The target is a bacterial DNA-binding protein of the MmcQ/YjbR family, possibly a single domain of it: MRGAGGMDMEGAAKLALALPEVLGGVGETGYANFDVGGKAMAWSYLARPDPKAARVLVPGVLAVRCAKETKAMLLEAAPERFFTDDHYRTYPAVLVRLEAIEAEELDGLLRGAWKTVAPTAVKKRHPHL

The starting design is a 63-residue minibinder: GPEEEEDEDIARFDREHRLIARVMAAVDAGDKEAFERALEELAKLEYRDELPPDEAYYRALFQ

The predicted pose of the binder on its target:
């Protein structure tokens, strides 16, 4: 049941690219990146399993820009689908487990990311978003 | 002050994401020169916590 739960990165890409003037996609490495006005609004998670390890792509996880207050609320309310790590601890983005999030909720988060990072001129062109 | 330090940390993090995206795009394209340039710029970023280098990870993807 696709609409009943769970997303994948291609589904996330469709939601992000439906937003005005968003550029990016999912590369052949599996690394996703979505920008508006040259600023990243969402991207793939490269984890470090331990402090000495190189980063590794974690499939099915998308980092999404959000206000730190929103991040804290999401982490507390739904730790099964939202998390953070030491690298992201103070950064205004939350890590999203795509398999655990509904498309409608992710769409809302991506719209919020767009509003956060989009330049004023872009937002003025799309005042209803 | 704290607001300026936070803005600098955010800007550094944002530059990291753009450079990683460029590294990955160069890997997808098989473009060794673009890869080396982006990786060099990424390696110049400074982190206060002295994170280990990512270079081996990215080179394994390319090769």
């Amino acid at each position: 049941m696709r609409g009943a739960g769970g997303m994948d990165m291609e589904g996330a890409a469709k939601l992000a690219l439906a937003l005005p003037e968003v550029l990016g996609g999912v590369g052949e490495t599996g690394y996703a990146n979505f920008d508006v006005g040259g600023k990243a609004m969402a991207w793939s998670y490269l984890a470090r399993p331990d402090p000495k390890a190189a980063r590794v792509l974690v499939p099915g996880v998308l980092a999404v820009r959000c206000a730190k207050e929103t991040k804290a609320m999401l982490l507390e309310a739904a730790p099964e689908r939202f998390f953070t790590d030491d690298h992201y601890r103070t950064y205004p983005a939350v890590l999203v487990r795509l398999e655990a999030i509904e498309a409608e909720e992710l769409d809302g988060l991506l719209r919020g990311a767009w509003k956060t990072v989009a330049p004023t001129a872009v937002k003025k062109r799309h005042p209803h978003l | 002050g704290p607001e300026e330090e936070e803005d600098e940390d955010i800007a550094r993090f944002d530059r990291e994401h753009r450079l990683i995206a460029r590294v990955m795009a160069a890997v997808d394209a098989g473009d060794k020169e673009a890869f080396e340039r982006a990786l060099e710029e990424l390696a110049k970023l400074e982190y206060r916590d002295e994170l280990p280098p990512d270079e081996a990870y990215y080179r394994a993807l390319f090769q």

The target site combines strand residues (Y31, W43, L46, R65), helical H87 and Y88, and loops carrying T29, R48, R55 and Y91. The binder lays its first helix across this surface, while a loop and its third helix meet the target between L46 and V56. All structures and binding outcomes here are computed, and none has been measured. Each variant is compared with the parent sequence, meaning the best design up to that point.

R18Y is, in summary, a neutral change in predicted binding. In the binder's first helix, R18 only grazes target G38, and the tyrosine finds no lasting partner, so there seems to be little at stake here. The starting design remains the parent.

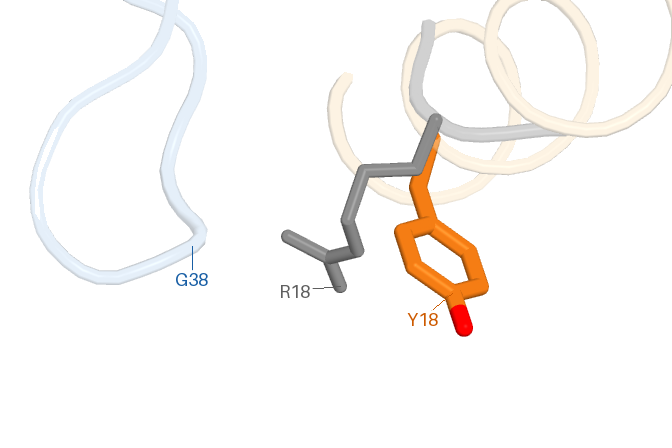
R18Y beside target G38, with the old side chain in gray, the new one in orange and target residues in blue. In every panel, a dashed line is a polar contact in that particular model; the discussion ignores those that don't recur across predictions.

With H17Y, predicted affinity stays about where it was. The binder's histidine rests against target A40 and W43. Tyrosine keeps W43, gives up A40, reaches H87 and hydrogen-bonds to Y88. Contacts from binder M24, V27 and Y57 lapse, perhaps cancelling that gain, and the substitution is not kept.

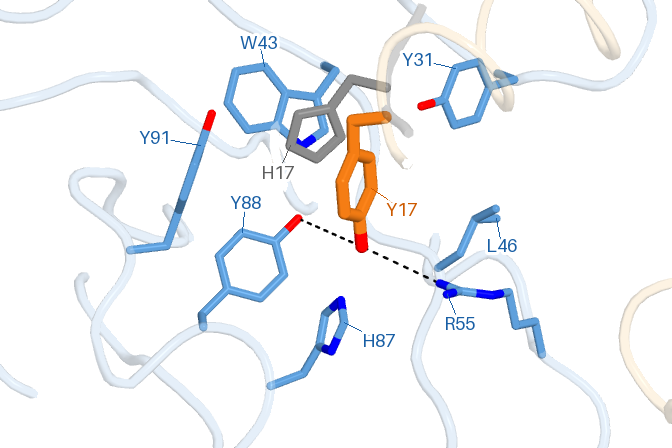
H17Y among target W43, H87, Y88 and Y91.

Given D14G/D28Y, affinity is expected to drop sharply. In the parent, binder D14 forms a salt bridge with target R65 and a hydrogen bond to Y91, while binder D28 hydrogen-bonds to the backbone of target E28. Glycine removes a carboxylate and tends to destabilize helices, and tyrosine adds bulk. The variant has no reliable modelled pose, and either substitution could be responsible.

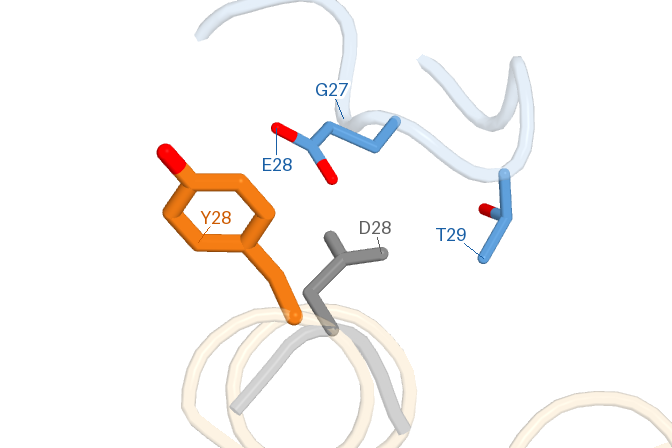
D28Y near target G27, E28 and T29.

The thing to know about F13I/M24I is that it weakens the predicted interaction. Binder I13 touches target H87, Y88 and Y91, as the phenylalanine does, while I24 keeps target Y31 but loses L46. Branched isoleucine may fit less well than a flat ring or a flexible methionine, though the two effects cannot be separated.

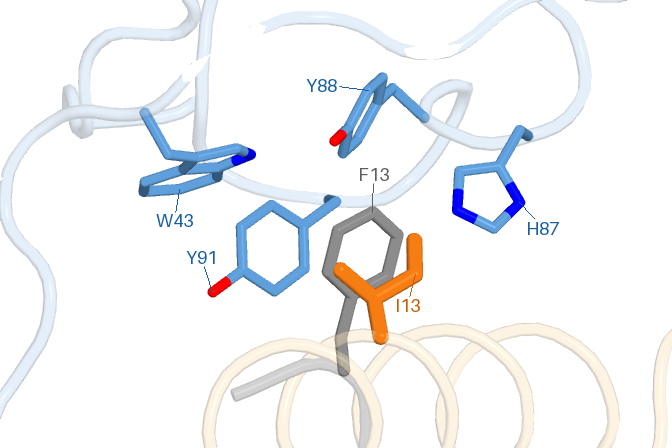
F13I with target W43, H87, Y88 and Y91.

Under E6Q, predicted affinity holds roughly steady. Early in the binder's first helix, a salt bridge to target K68 becomes a hydrogen bond, which suggests that a neutral polar partner is enough for this lysine. The parent retains E6.

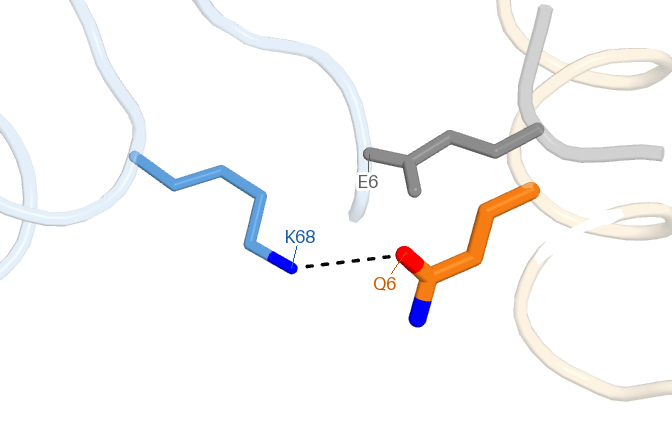
E6Q opposite target K68.

When F13H is introduced into the parent sequence, predicted binding improves. Histidine preserves the ring's contacts with target H87, Y88 and Y91 and adds a hydrogen bond to the H87 backbone. Binder R18 also gains a hydrogen bond to the target G38 backbone, although some nonpolar contacts with target L46 and R55 fade. The likely benefit is a ring that both fills the space and satisfies a polar group. F13H is carried forward.

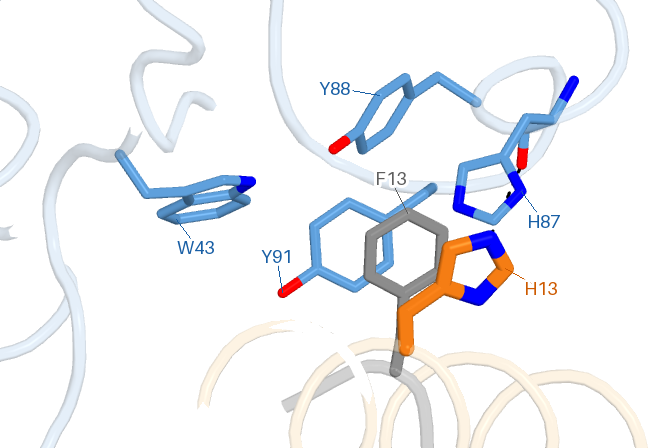
F13H with target W43, H87, Y88 and Y91.

For D9E/P53Q, the prediction amounts to an improvement. In the binder's first helix, E9 only brushes target T90, to which D9 hydrogen-bonds. In the third helix, P53 hardly reaches target A54, whereas Q53 lies against target A53 and A54 and hydrogen-bonds to the K52 backbone. Nearby, binder D49 and D54 pick up polar contacts with target R48. The contacts point to glutamine, whose amide can donate hydrogen bonds as proline cannot, but neither substitution is tested alone. Both join F13H in the parent sequence.

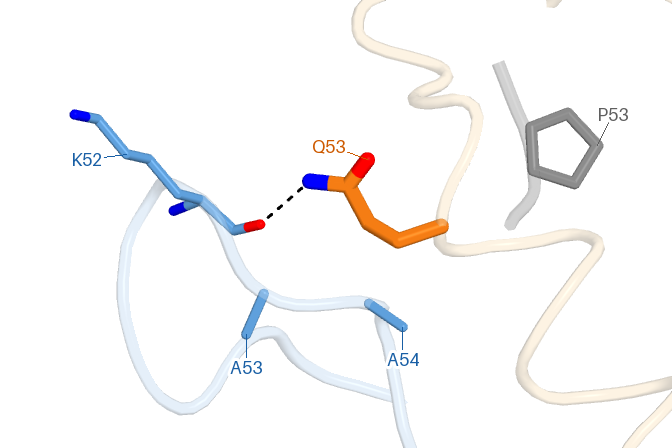
P53Q beside target K52, A53 and A54, with the old binder overlaid on the new pose.

With M24H/L51D, modelled affinity falls steeply. Binder M24 now spans target T29 and Y31, and histidine keeps only Y31. In the binder's loop, L51 lies along target R48 and K52, while aspartate makes only glancing contact with R48 and P51. Despite their positive charges, these target side chains may be better served here by a leucine against their nonpolar stems. The parent stands.

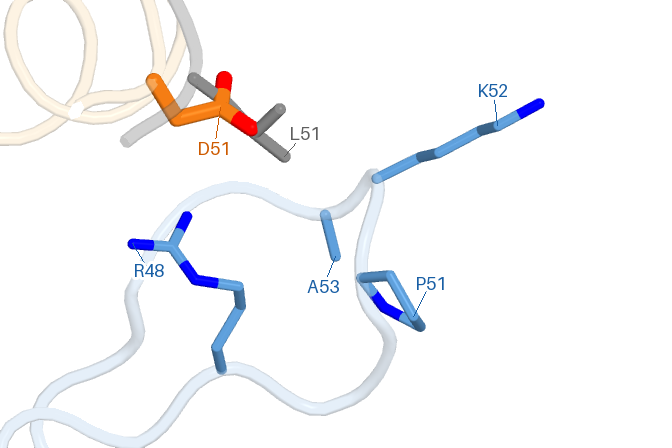
L51D near target R48, P51, K52 and A53.

Given M24H/V27I, affinity is expected to decrease. Binder H24 touches target Y31 and hydrogen-bonds to T29, and I27 meets T29 just as valine does. The new hydrogen bond apparently does not make up for the methionine, and the binder's third helix also loses contacts with target L46 and L57. Neither substitution is kept.

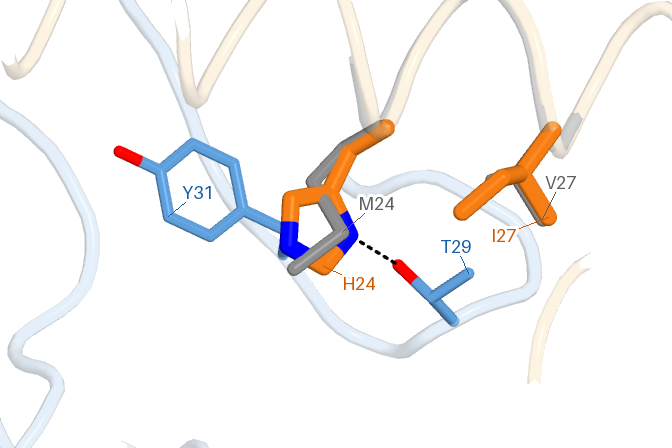
M24H/V27I with target T29 and Y31.

The point about I10F/E16N is that it greatly weakens the predicted interaction. Binder I10 sits against target Y91 and P92, and the larger phenylalanine trades Y91 for R65. Shorter, uncharged N16 loses the glutamate's salt bridge to target R55 and hydrogen bond to H87. Binder E6 and H13 also lose their bonds to target K68 and H87, so the pair seems to unsettle much of the first helix. It is dropped.

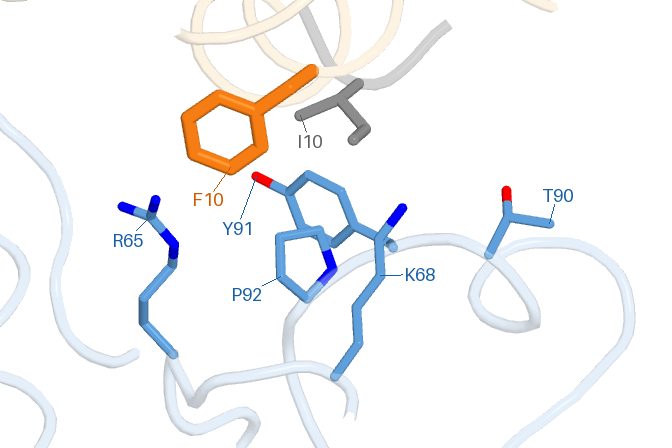
I10F among target R65, K68, T90, Y91 and P92.

Under D14K/M24Q, predicted affinity goes down a long way. Binder K14 puts a positive charge beside target R65, replacing a salt bridge, and the contacts with Y91 disappear. Q24 stays on target Y31 and hydrogen-bonds to T29. Charge repulsion is a plausible cause, but losing the methionine may contribute too. The parent is unchanged.

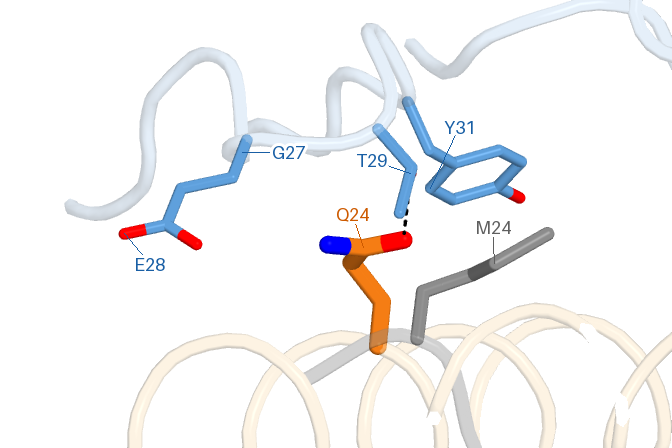
M24Q near target G27, E28, T29 and Y31.

When M24V alone enters the parent sequence, predicted binding declines sharply. Valine touches target Y31 but no longer T29, and binder H13, D14 and D28 each lose some packing. Being nonpolar is evidently not enough here, and methionine's reach and flexibility probably matter. M24 stays.

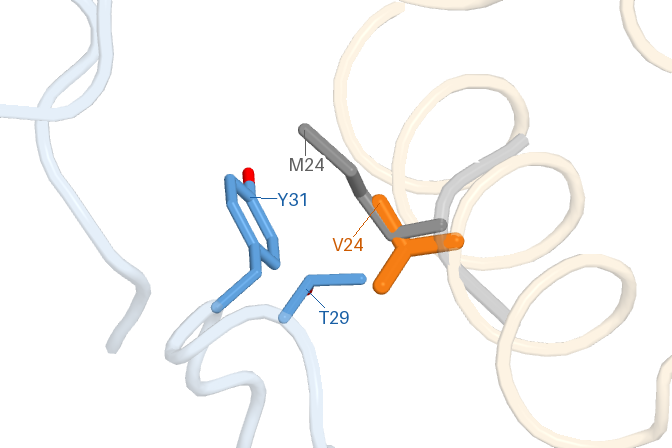
M24V with target T29 and Y31.

H13F/H17D is, in sum, a predicted setback. Restoring the binder's phenylalanine preserves the ring contacts but removes the hydrogen bond to the target H87 backbone. D17 stays against target W43 and hydrogen-bonds to it, yet binder D14 loses its salt bridge to R65, and E16 its bond to H87. The result agrees with the earlier gain from F13H and leaves the effect of D17 uncertain. Both histidines are retained.

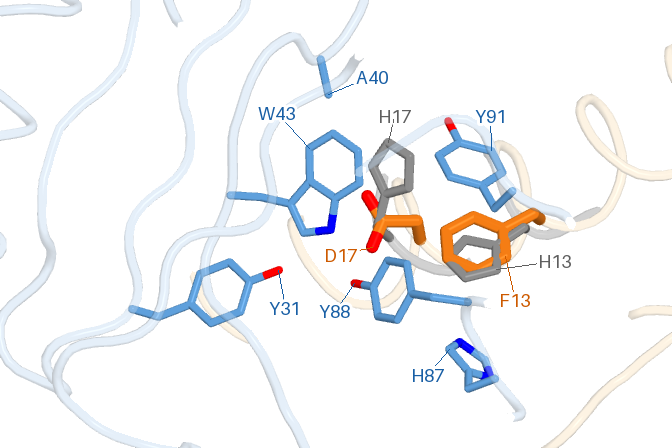
H13F/H17D among target W43, H87, Y88 and Y91.

With D14P/M24I, predicted affinity falls drastically. Proline removes the binder carboxylate that pairs with target R65 and Y91, and it is likely to distort the first helix. Isoleucine shortens the side chain facing target T29 and Y31. No dependable pose emerges to show which matters more, and the pair is discarded.

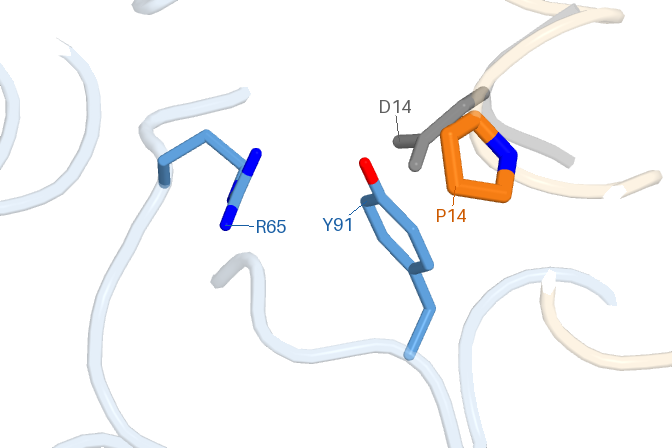
D14P opposite target R65 and Y91.

Given M24H on its own, affinity is expected to decrease. The binder's histidine keeps target Y31 and loses T29, and a salt bridge gained between binder D54 and target R55 does not appear to compensate. The loss is comparable to that of M24H/V27I and milder than that of M24H/L51D, suggesting that V27I matters little and L51D carries its own cost. The parent keeps M24.

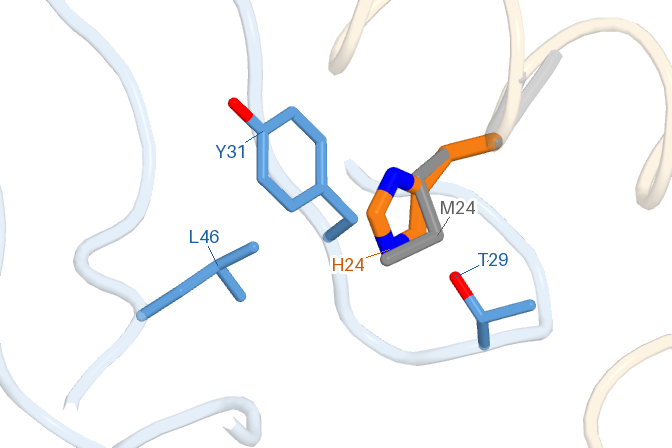
M24H with target T29, Y31 and L46.

What to know about M24Y/V27F is that it weakens the predicted interaction considerably. Binder Y24 still meets target T29 and Y31, and F27 still meets T29, so the direct contacts do not explain the loss. Two rings may crowd this end of the helix, since binder D28 loses its hydrogen bond to the T29 backbone. Neither is carried forward.

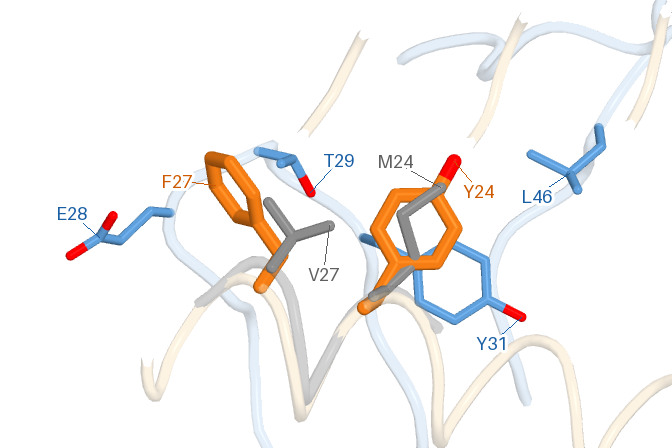
M24Y/V27F near target E28, T29, Y31 and L46.

Under H17W/Q53Y, predicted affinity goes down. Binder W17 extends beyond target W43 to H87, Y88 and Y91, hydrogen-bonding to the last, but binder H13 loses contact with Y88 and E16 loses its salt bridge to R55. Y53 forfeits the glutamine's hold on target K52, A53 and A54. Either crowding by tryptophan or the loss of glutamine could account for the result, and the parent stands.

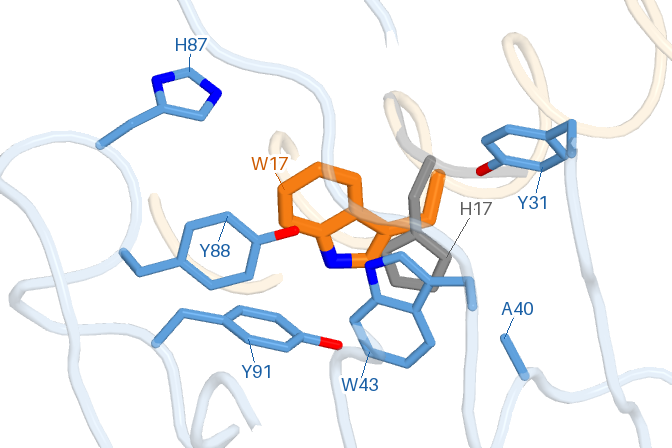
H17W among target W43, H87, Y88 and Y91.

The best design overall is D9E/F13H/P53Q, predicted to bind far better than the starting design and modelled with a confident interface: GPEEEEDEEIARHDREHRLIARVMAAVDAGDKEAFERALEELAKLEYRDELPQDEAYYRALFQ

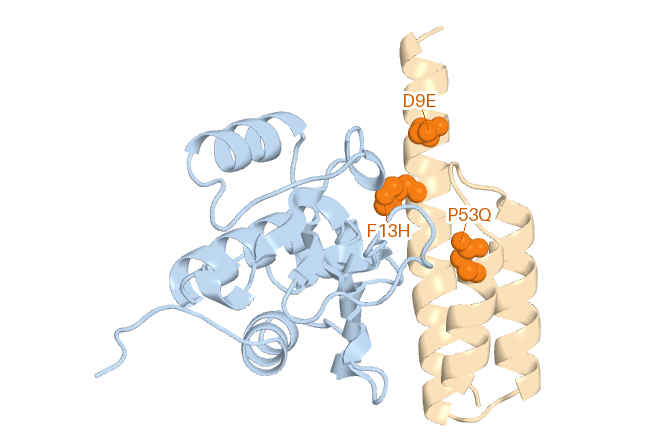
The final complex, with the target in pale blue, the binder in pale orange and the side chains that differ from the start as orange spheres.

For this target, the predictions favor a first helix that matches polar partners while keeping its side chains moderate in size. The clearest preferences are histidine at binder position 13, fitting against target H87, Y88 and Y91 with a hydrogen bond to the H87 backbone, and methionine at 24, spanning target T29 and Y31. Evidence from paired substitutions also supports binder D14 for target R65 and Y91, E16 for target R55 and H87, and I10 against target Y91 and P92. Further along, the predictions favor a nonpolar binder L51 beside target R48 and K52, and Q53, introduced together with E9, against the target's K52 to A54 loop.

Binder positions 6, 17 and 18 tolerate glutamine, tyrosine and tyrosine respectively in the starting design, without predicted gain. The computed results argue against valine or histidine at 24 and, less directly, against glycine, proline or lysine at 14, aspartate at 51, and large rings at both 24 and 27. Extra contacts from a bigger side chain are no guarantee of better predicted binding, particularly when its neighbors lose theirs.